# Mutating an antibody Fv against the calponin-2 CH domain

The binder covers a patch on the calponin-homology (CH) domain of human calponin-2 where a loop bearing a methionine runs into a helix bearing a tryptophan and a leucine. A second helical stretch completes the surface. All structures and outcomes here are computed predictions, untested by experiment.

Target: PQKEAELRTWIEGLTGLSIGPDFQKGLKDGTILCTLMNKLQPGSVPKINRSMQNWHQLENLSNFIKAMVSYGMNPVDLFEANDLFESGNMTQVQVSLLALAGKAK

Starting Fv: VH: QVQLVQSGAEVKKPGASVKVSCKASGYTFDDAEYEWVRQAPRQGLEWMGEILPKFDYIRLNQKFKDRVTMTRDTSTSTVYMELSSLRSEDTAVYYCARNEPDRNQSYWGQGTLVTVSS VL: DIVMTQTPLSLSVTPGQPASISCRSSQSDVDSDGDTLLYWYLHKPGQPPQLLIYEVSKRLSGVPDRFSGSGSGTDFTLKISRVEAEDVGVYYCMQSTPDTNTFGGGTKVEIK

Computed backbone of the complex, before any changes:
């Protein structure tokens, strides 16, 4: 809960976008996270899908993860798209985003 | 040319399982969504679930969640739907499909009749 | 669970005349960004089903412009401006939600 609140403040602050009351649901479509990566490294996610279709949202998450790799993230700190999309491992999602925040400063 | 070719008709007894295959050709297998739809005699269409091979993602109709398994084999460009604990009510034509309208893609297999009788 | 109710159950139409099919969902997709995943399918005799309309009103390429979809919230309509012999079959609406996809019961369109 404390870690989630810190991540919420950081992500919303950098992107200017609201995640909403449910952290997983707000990040699930990948648009906020892709926007975040473009703030950290401009042009790192050139295409952001706005569709509600599962394919397009999973593609956003996949592209976000690829951008984290290019940003120099340690492989052990990455998550897989379904960890977020299906709430498969939200602990790993949190670990990953905290690591990203640390790498950014 | 995209084609979805399904396995042939099956006759099963109640309590058995059936595994229907759907082989995709003419398109990159992993770059697609596949869904399964069935139609029982004199009934409407019923959505069973989908598999997105690229993402290892499966979404199932809750009605079937405990009885249906969807898998893929990338080496043969084939998706599978297995329905277990068959009942007479499972007698239907089972279709696989690729419906990706943003890509102007809508393809259906020919259908597989599964008959469950004692 | 979502229930999709279509009316009428069947239509008998003189060629060249319009047809209108209603689809009502028991539940609105309130979590969307204003986009509704509502689809229309046609199941012609002797053929697999085919997709006609996606996202309420968007026609798949190759679908004639005499087909139009509309609606919002829980109420949706498919219109055929001039019914042709090739339009015969059973029309289904389908709503997609994060949990599942649900077809309506179908509307049979016949030529008088």
């Amino acid at each position: 809960p404390q870690k989630e609140a810190e991540l919420r403040t950081w992500i919303e602050g950098l992107t200017g976008l609201s995640i909403g009351p449910d952290f997983q649901k707000g990040l699930k479509d990948g648009t906020i996270l892709c926007t975040l990566m473009n703030k950290l490294q401009p042009g790192s996610v050139p295409k952001i899908n706005r569709s509600m279709q599962n394919w397009h949202q999973l593609e956003n998450l996949s592209n976000f993860i690829k951008a984290m790799v290019s940003y120099g993230m340690n492989p052990v700190d990455l998550f897989e798209a379904n960890d977020l999309f299906e709430s498969g491992n939200m602990t790993q999602v949190q670990v990953s985003l905290l690591a990203l925040a640390g790498k950014a400063k | 040319q995209v084609q979805l070719v399904q396995s042939g008709a099956e006759v099963k007894k109640p309590g058995a399982s059936v595994k229907v295959s759907c082989k995709a050709s003419g398109y990159t297998f992993d770059d697609a969504e596949y869904e399964w739809v069935r139609q029982a005699p004199r009934q409407g269409l019923e959505w069973m679930g989908e598999i997105l091979p690229k993402f290892d993602y499966i979404r199932l109709n809750q009605k079937f969640k405990d009885r249906v398994t969807m898998t893929r084999d990338t080496s043969t460009s084939t998706v599978y739907m297995e329905l277990s604990s068959l009942r007479s009510e499972d007698t239907a034509v089972y279709y696989c499909a690729r419906n990706e309208p943003d890509r102007n893609q809508s393809y259906w297999g020919q259908g597989t009749l599964v008959t469950v009788s004692s | 669970d979502i229930v999709m109710t279509q009316t009428p159950l069947s239509l008998s139409v003189t060629p060249g005349q319009p047809a209108s099919i209603s689809c009502r969902s028991s539940q609105s997709d309130v979590d969307s960004d204003g986009d509704t995943l509502l689809y229309w399918y046609l199941h012609k005799p002797g053929q697999p089903p085919q997709l006609l309309i996606y996202e309420v009103s968007k026609r798949l390429s190759g679908v004639p412009d005499r087909f139009s979809g509309s609606g919002s919230g829980t109420d949706f309509t498919l219109k055929i401006s001039r019914v042709e012999a090739e339009d015969v079959g059973v029309y289904y609406c389908m709503q997609s939600t994060p949990d599942t996809n649900t077809f309506g019961g179908g509307t049979k369109v016949e030529i008088k």

Numbering is sequential along each chain, not by an antibody scheme. At the start, heavy CDR-H2 lies across target N54, W55, L58, F85 and E86, heavy CDR-H3 reaches target W55 and H56, and light CDR-L1 meets target M52 and K25. Each mutant is made from the working design, the best so far, and replaces it only if predicted to bind better.

## 1. Heavy D102S/light S32L

Heavy D102, in CDR-H3, rests against target H56 and hydrogen-bonds to it, while light S32, in CDR-L1, grazes target M52. Modeling suggests that the pair loosens binding relative to the starting design. The mutant has no reliable pose, and neither mutation can be blamed separately.

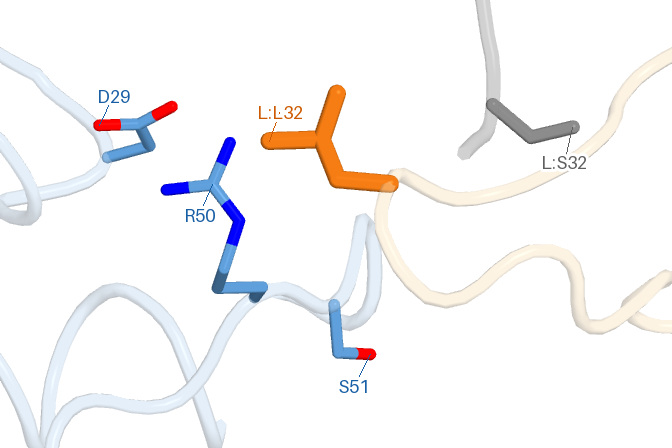
Light S32L near target D29, R50 and S51, with the old binder overlaid on the new pose, the old side chain gray, the new one orange and target residues blue. Throughout, dashed lines are the polar contacts of just the one model drawn; only those that persist from model to model count as bonds in the text.

## 2. Light L37D

Light L37, in CDR-L1, lies against target M52. Applied to the working design, L37D probably disfavors binding in the model, and the pose is uncertain. A carboxylate is costly to remove from water and is plausibly a poorer partner for methionine than leucine is.

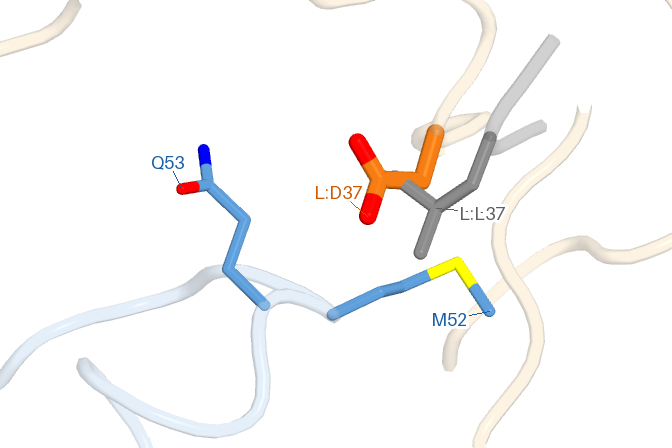
Light L37D beside target M52 and Q53.

## 3. Heavy A32L

Heavy A32, in CDR-H1, makes only glancing contact with target W55. The A32L mutant is predicted to lose affinity. It cannot be placed with confidence, so contacts offer no explanation, though a branched side chain may fit this spot poorly.

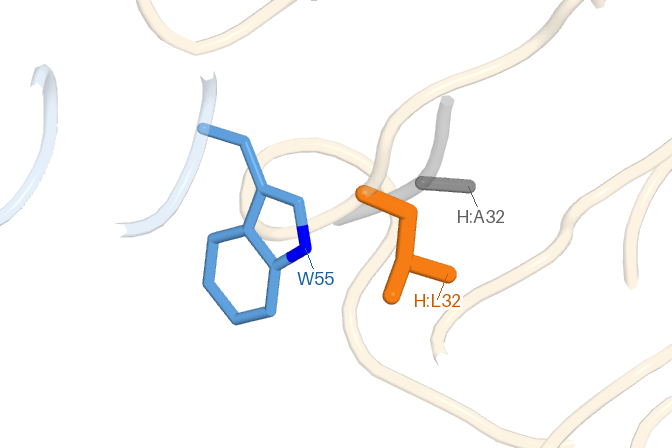
Heavy A32L beside target W55.

## 4. Heavy L52H

Heavy L52, in CDR-H2, sits against target W55. Modeling suggests that L52H loosens binding, and no dependable pose emerges. The indole ring may prefer a nonpolar neighbor to an imidazole that needs hydrogen-bond partners.

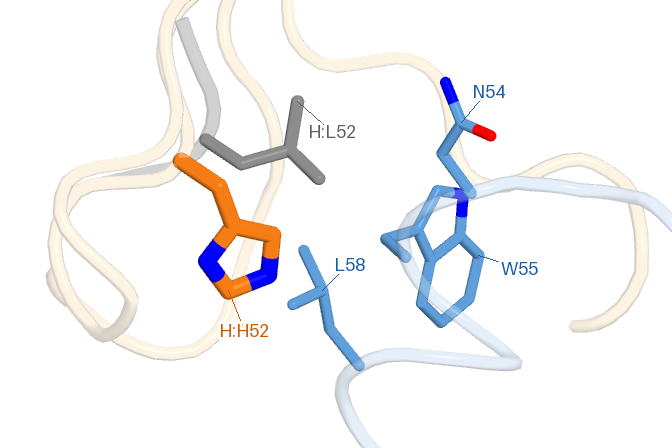
Heavy L52H with target N54, W55 and L58.

## 5. Heavy Y57F/light D33Y

Heavy Y57, in CDR-H2, contacts target N54, L58, F85 and E86, hydrogen-bonding to N54 and E86. Light D33, in CDR-L1, just brushes target M52. Together the mutations are predicted to favor binding strongly, and this mutant becomes the working design.

Heavy F57 keeps the same neighbors without the hydrogen bonds. Light Y33 spreads over target D29, R50, S51 and M52 and hydrogen-bonds to that aspartate. Light D31 now meets target M52, and target N54 trades its bond with heavy E50 for one with the light P98 backbone. Broader coverage of the target loop is a likely benefit, but neither mutation is tested alone.

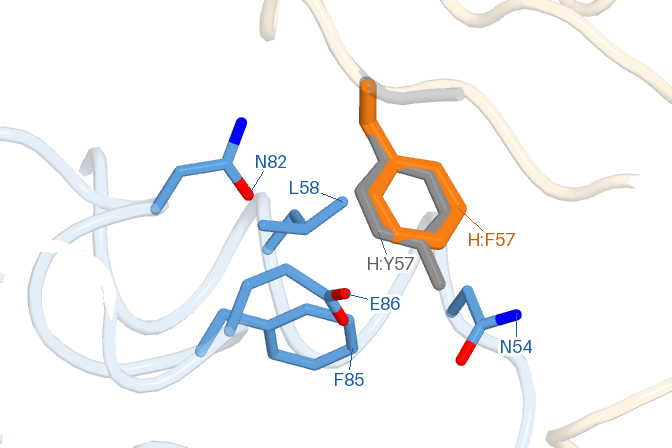
Heavy Y57F among target N54, L58, N82, F85 and E86.

## 6. Heavy N104H

Heavy N104, in CDR-H3, has no persistent contact with the target. The N104H mutant keeps about the same predicted affinity and is not carried forward. The histidine also stays clear of the target. Light D31 gains a hydrogen bond to the target M52 backbone while heavy F55 loses its backbone bond to target N82, changes that may cancel.

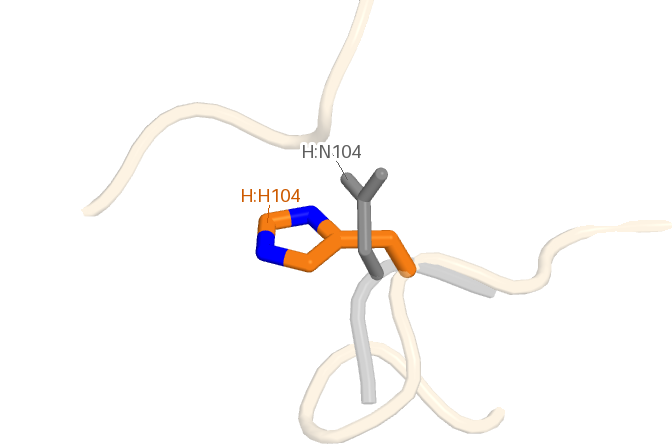
Heavy N104H, with no target residue near enough to draw.

## 7. Heavy D102L/light D31V

Heavy D102 hydrogen-bonds to target H56, and light D31, in CDR-L1, leans on target M52. The modeled complex suggests that the pair loosens binding.

Heavy L102 touches target H56 without the bond, and light V31 makes no lasting contact. Despite some new packing nearby, the contacts of heavy K54 with target W55, light L37 with target Q53 and light P98 with target N54 disappear. Added hydrophobicity apparently fails to repay these losses.

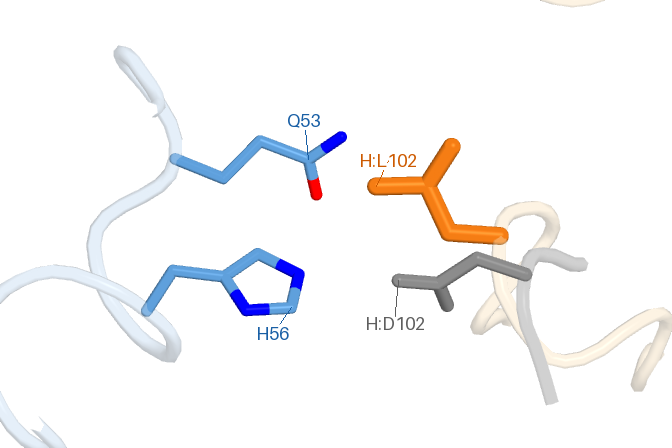
Heavy D102L beside target Q53 and H56.

## 8. Heavy F55Q

Heavy F55, in CDR-H2, covers target W55, L58 and E59 and makes a backbone hydrogen bond to target N82. Applied to the working design, F55Q is predicted to disfavor binding strongly.

The glutamine keeps target L58 and N82, reaches target A81 and hydrogen-bonds to target S62, but both it and heavy K54 lose target W55. Heavy D31 also comes near the like-charged target E59. New hydrogen bonds, including one from heavy E33 to target W55, seem a poor substitute for an aromatic face on this helix.

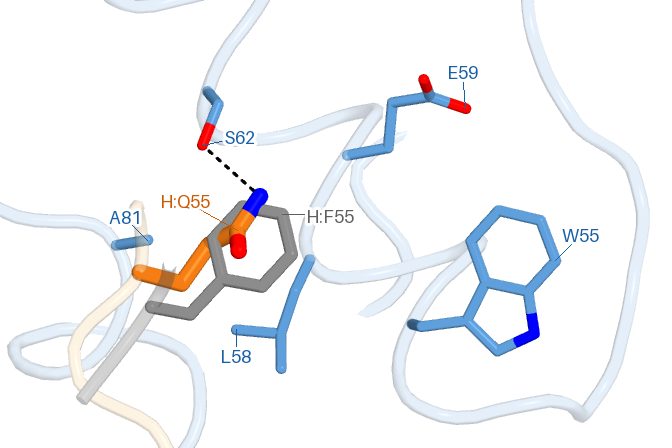
Heavy F55Q with target W55, L58, E59, S62 and A81.

## 9. Light V30D

Light V30, in CDR-L1, makes no consistent target contact. The V30D mutant gains predicted affinity and becomes the working design.

The aspartate only skims target M52, but its neighbors rearrange. Light D29 and D35 take over from light D31 against that methionine, and light D35 hydrogen-bonds to its backbone. The benefit is probably indirect, through the shape of the loop.

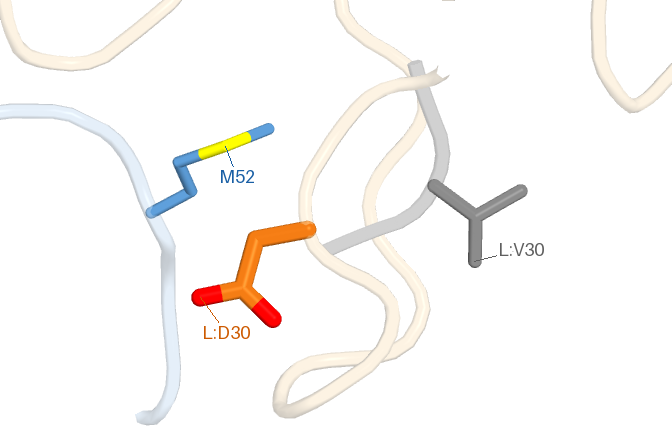
Light V30D near target M52, with the old binder overlaid on the new pose.

## 10. Heavy D102Y/light T36A

Heavy D102 hydrogen-bonds to target H56, while light T36, in CDR-L1, has no regular partner on the target. The modeled complex suggests that the pair loosens binding.

Heavy Y102 lies against target Q53, W55 and H56, and hydrogen bonds form elsewhere to target Q53 and N54. However, heavy F55 and D56 lose their backbone bonds to target N82, heavy E33 leaves target W55, and heavy D56 approaches the like-charged target E80. The new contacts may come at the price of unseating CDR-H2.

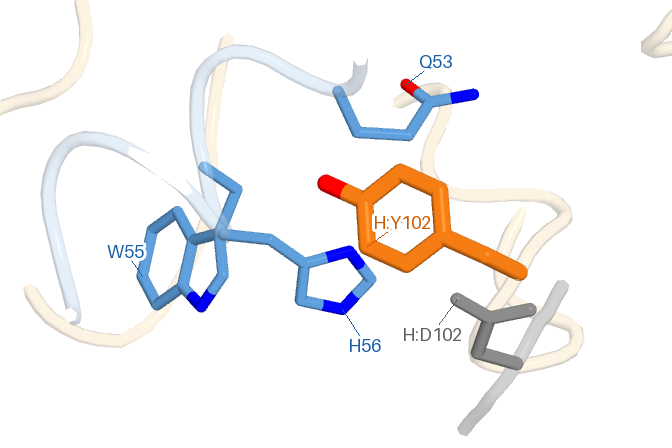
Heavy D102Y with target Q53, W55 and H56.

## 11. Heavy F55M/D102M

Heavy F55 covers target W55, L58 and E59, and heavy D102 bonds to target H56. Together the mutations are predicted to disfavor binding sharply, leaving no trustworthy pose. Loss of the ring would fit the result for heavy F55Q, although the second mutation may contribute.

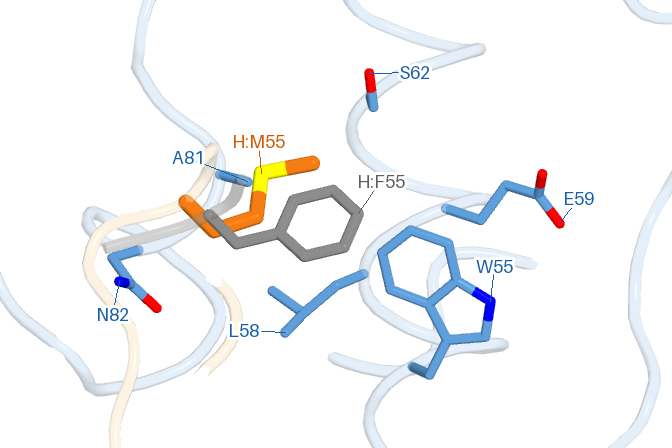
Heavy F55M with target W55, L58, E59, S62, A81 and N82.

## 12. Heavy A32F

Heavy A32 still only grazes target W55. The A32F mutant gains slightly in predicted affinity and becomes the working design.

The phenylalanine hardly engages target W55 either, but heavy P101 now settles against it, suggesting an indirect effect. Since leucine fared worse here, size alone is no explanation. The flat ring or the mutations adopted in between may matter.

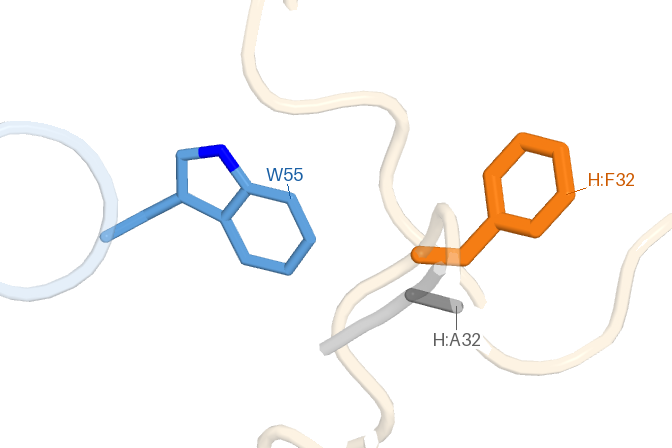
Heavy A32F beside target W55.

## 13. Light D30E

Light D30 sits at the fringe of target M52. The modeled complex suggests that D30E loosens binding. The glutamate holds no stable contact, although heavy P101 and R103 gain hydrogen bonds to target H56 and Q53, respectively. Contacts do not explain the loss. With both valine and glutamate faring worse, the loop may need aspartate's short polar shape as much as its charge.

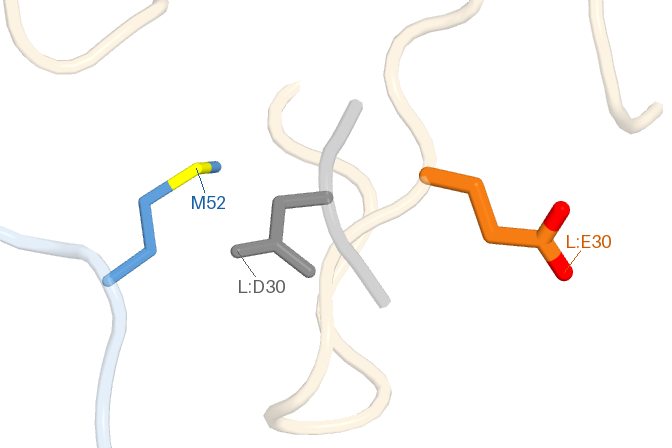
Light D30E near target M52.

## 14. Heavy D30V

Heavy D30, in CDR-H1, has marginal contact with target W55. Applied to the working design, D30V is predicted to be roughly binding-neutral and is not kept. The valine is equally peripheral and other contacts hold, so this position probably contributes little.

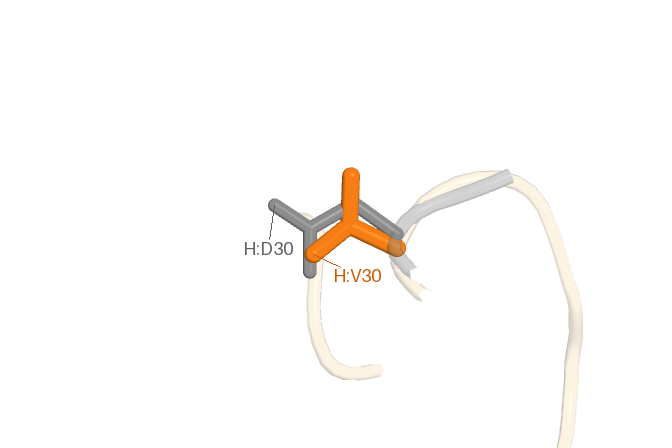
Heavy D30V, with no target residue close enough to show.

## 15. Heavy D56L/light S32Q

Heavy D56, in CDR-H2, makes a backbone hydrogen bond to target N82, and light S32 currently has no firm contact. The double mutant loses predicted affinity.

Heavy L56 preserves the backbone bond and light Q32 brushes target D29, but light D35 loses its bond to the target M52 backbone. A disturbed CDR-L1 could account for the loss, though either mutation may be responsible.

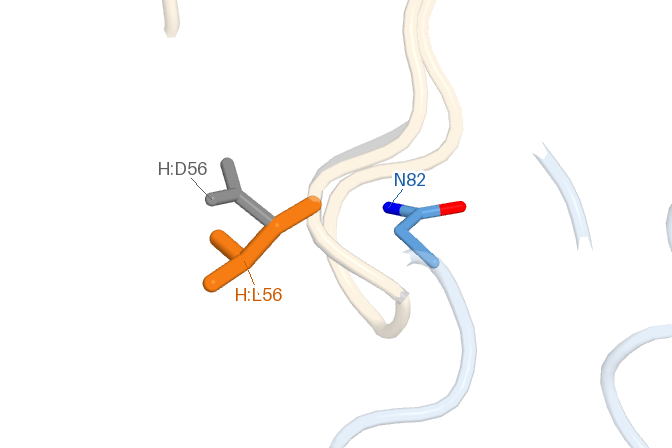
Heavy D56L beside target N82.

## 16. Heavy F57R

Heavy F57 nestles among target N54, L58, F85 and E86. Modeling suggests that F57R greatly loosens binding, and the pose becomes unreliable. Arginine could in principle pair with target E86, but the leucine and phenylalanine in this patch probably favor an uncharged ring.

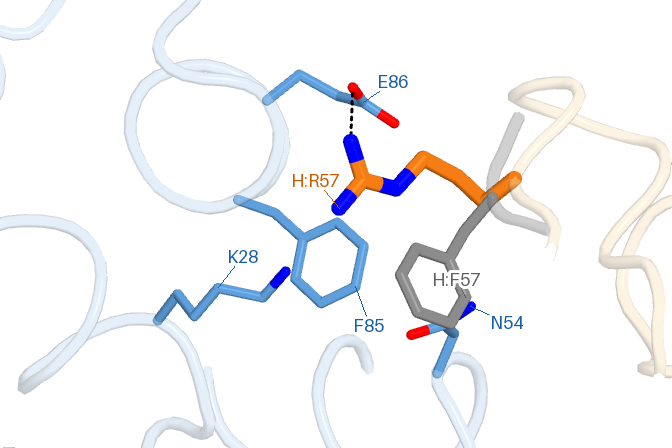
Heavy F57R near target K28, N54, F85 and E86, with the old binder overlaid on the new pose.

## 17. Heavy N104H

Heavy N104 now lightly touches target Q53. Applied to this working design, N104H is predicted to favor binding and is carried forward.

The histidine has no sustained target contact, so the interface does not explain the gain. The same mutation was neutral before light V30D and heavy A32F were adopted, suggesting that its effect depends on the surrounding sequence.

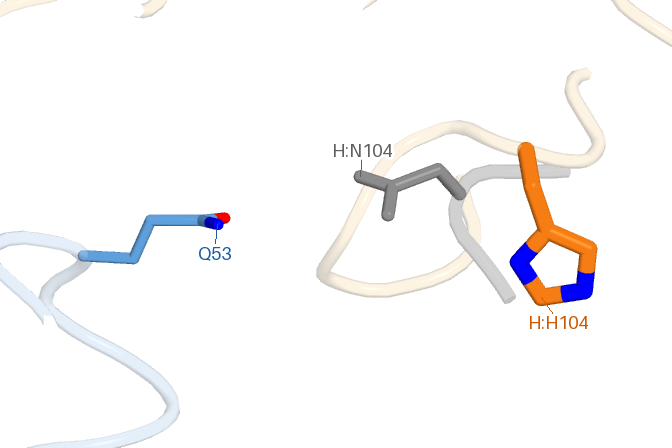
Heavy N104H near target Q53.

## 18. Heavy E33H

Heavy E33, in CDR-H1, rests against target W55. The E33H mutant suffers a large loss of predicted affinity.

The histidine still touches target W55, but heavy K54 and F55 both come away from it. Heavy F55 also exchanges target E59 for A81, while heavy K54 bonds to target S62 and nears the like-charged target K66. The imidazole seems to displace CDR-H2 from the tryptophan.

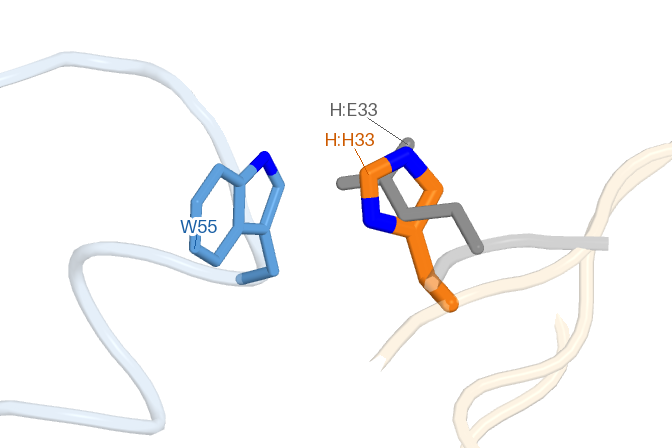
Heavy E33H beside target W55.

## 19. Light D35H/L37Y

In CDR-L1, light D35 lies against target M52 and hydrogen-bonds to its backbone and to target S51. Light L37 contacts target M52 and Q53. The modeled complex suggests that the pair leaves binding about unchanged, and it is not adopted.

Light H35 disengages, light Y37 keeps only target Q53, and light Y33 loses target D29 and M52. Hydrogen bonds gained from the heavy P101 backbone to target Q53 and from heavy D102 to target H56 may compensate.

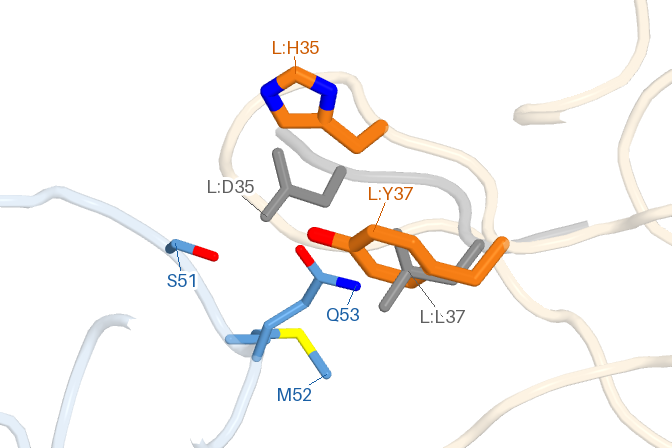
Light D35H/L37Y with target S51, M52 and Q53.

## The final design

The best design is mutant 17, which carries heavy A32F/Y57F/N104H and light V30D/D33Y. It is predicted to bind far better than the starting Fv, and its interface is modeled with confidence.

Final Fv: VH: QVQLVQSGAEVKKPGASVKVSCKASGYTFDDFEYEWVRQAPRQGLEWMGEILPKFDFIRLNQKFKDRVTMTRDTSTSTVYMELSSLRSEDTAVYYCARNEPDRHQSYWGQGTLVTVSS VL: DIVMTQTPLSLSVTPGQPASISCRSSQSDDDSYGDTLLYWYLHKPGQPPQLLIYEVSKRLSGVPDRFSGSGSGTDFTLKISRVEAEDVGVYYCMQSTPDTNTFGGGTKVEIK

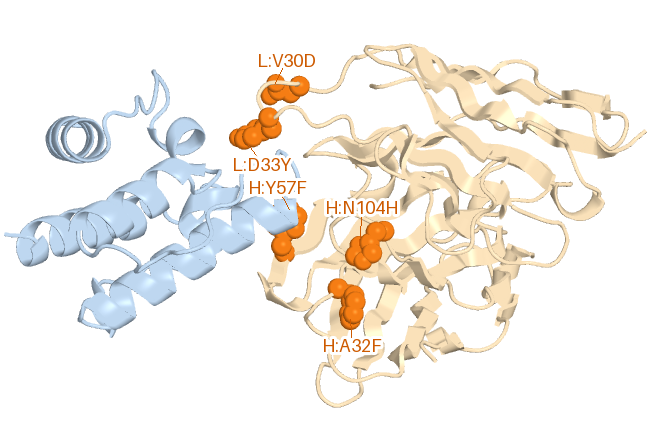
The whole final complex, with the target pale blue, the binder pale orange and side chains that differ from the start as orange spheres.

## What this target wants from a binder

On the helices, the predictions favor aromatic and nonpolar cover. Heavy F55 spans target W55, L58, E59 and S62, while heavy F57 sits among target N54, L58, F85 and E86. Heavy E33, L52, K54 and P101 surround target W55, and backbone hydrogen bonds tie heavy F55 and D56 to target N82.

On the loop around target M52, they favor a mix of packing and hydrogen bonds. Light Y33 supplies a broad ring and bonds to target D29 and Q57, light D35 bonds to target S51 and the M52 backbone, and light L37 and P98 add nonpolar contact. This side has some latitude, since light D35H/L37Y is tolerated. Residues with little direct contact also count: the predictions prefer aspartate at light 30 and, in the later designs, histidine at heavy 104 and, slightly, phenylalanine at heavy 32.

The predictions argue against giving up the rings at heavy 55 and 57, against histidine at heavy 33 or 52, against leucine at heavy 32, and probably against aspartate at light 37. Keeping heavy D102 looks prudent, although it is only ever replaced alongside another mutation. New contacts tend not to pay off in these models when they pull the heavy chain away from target W55 or N82.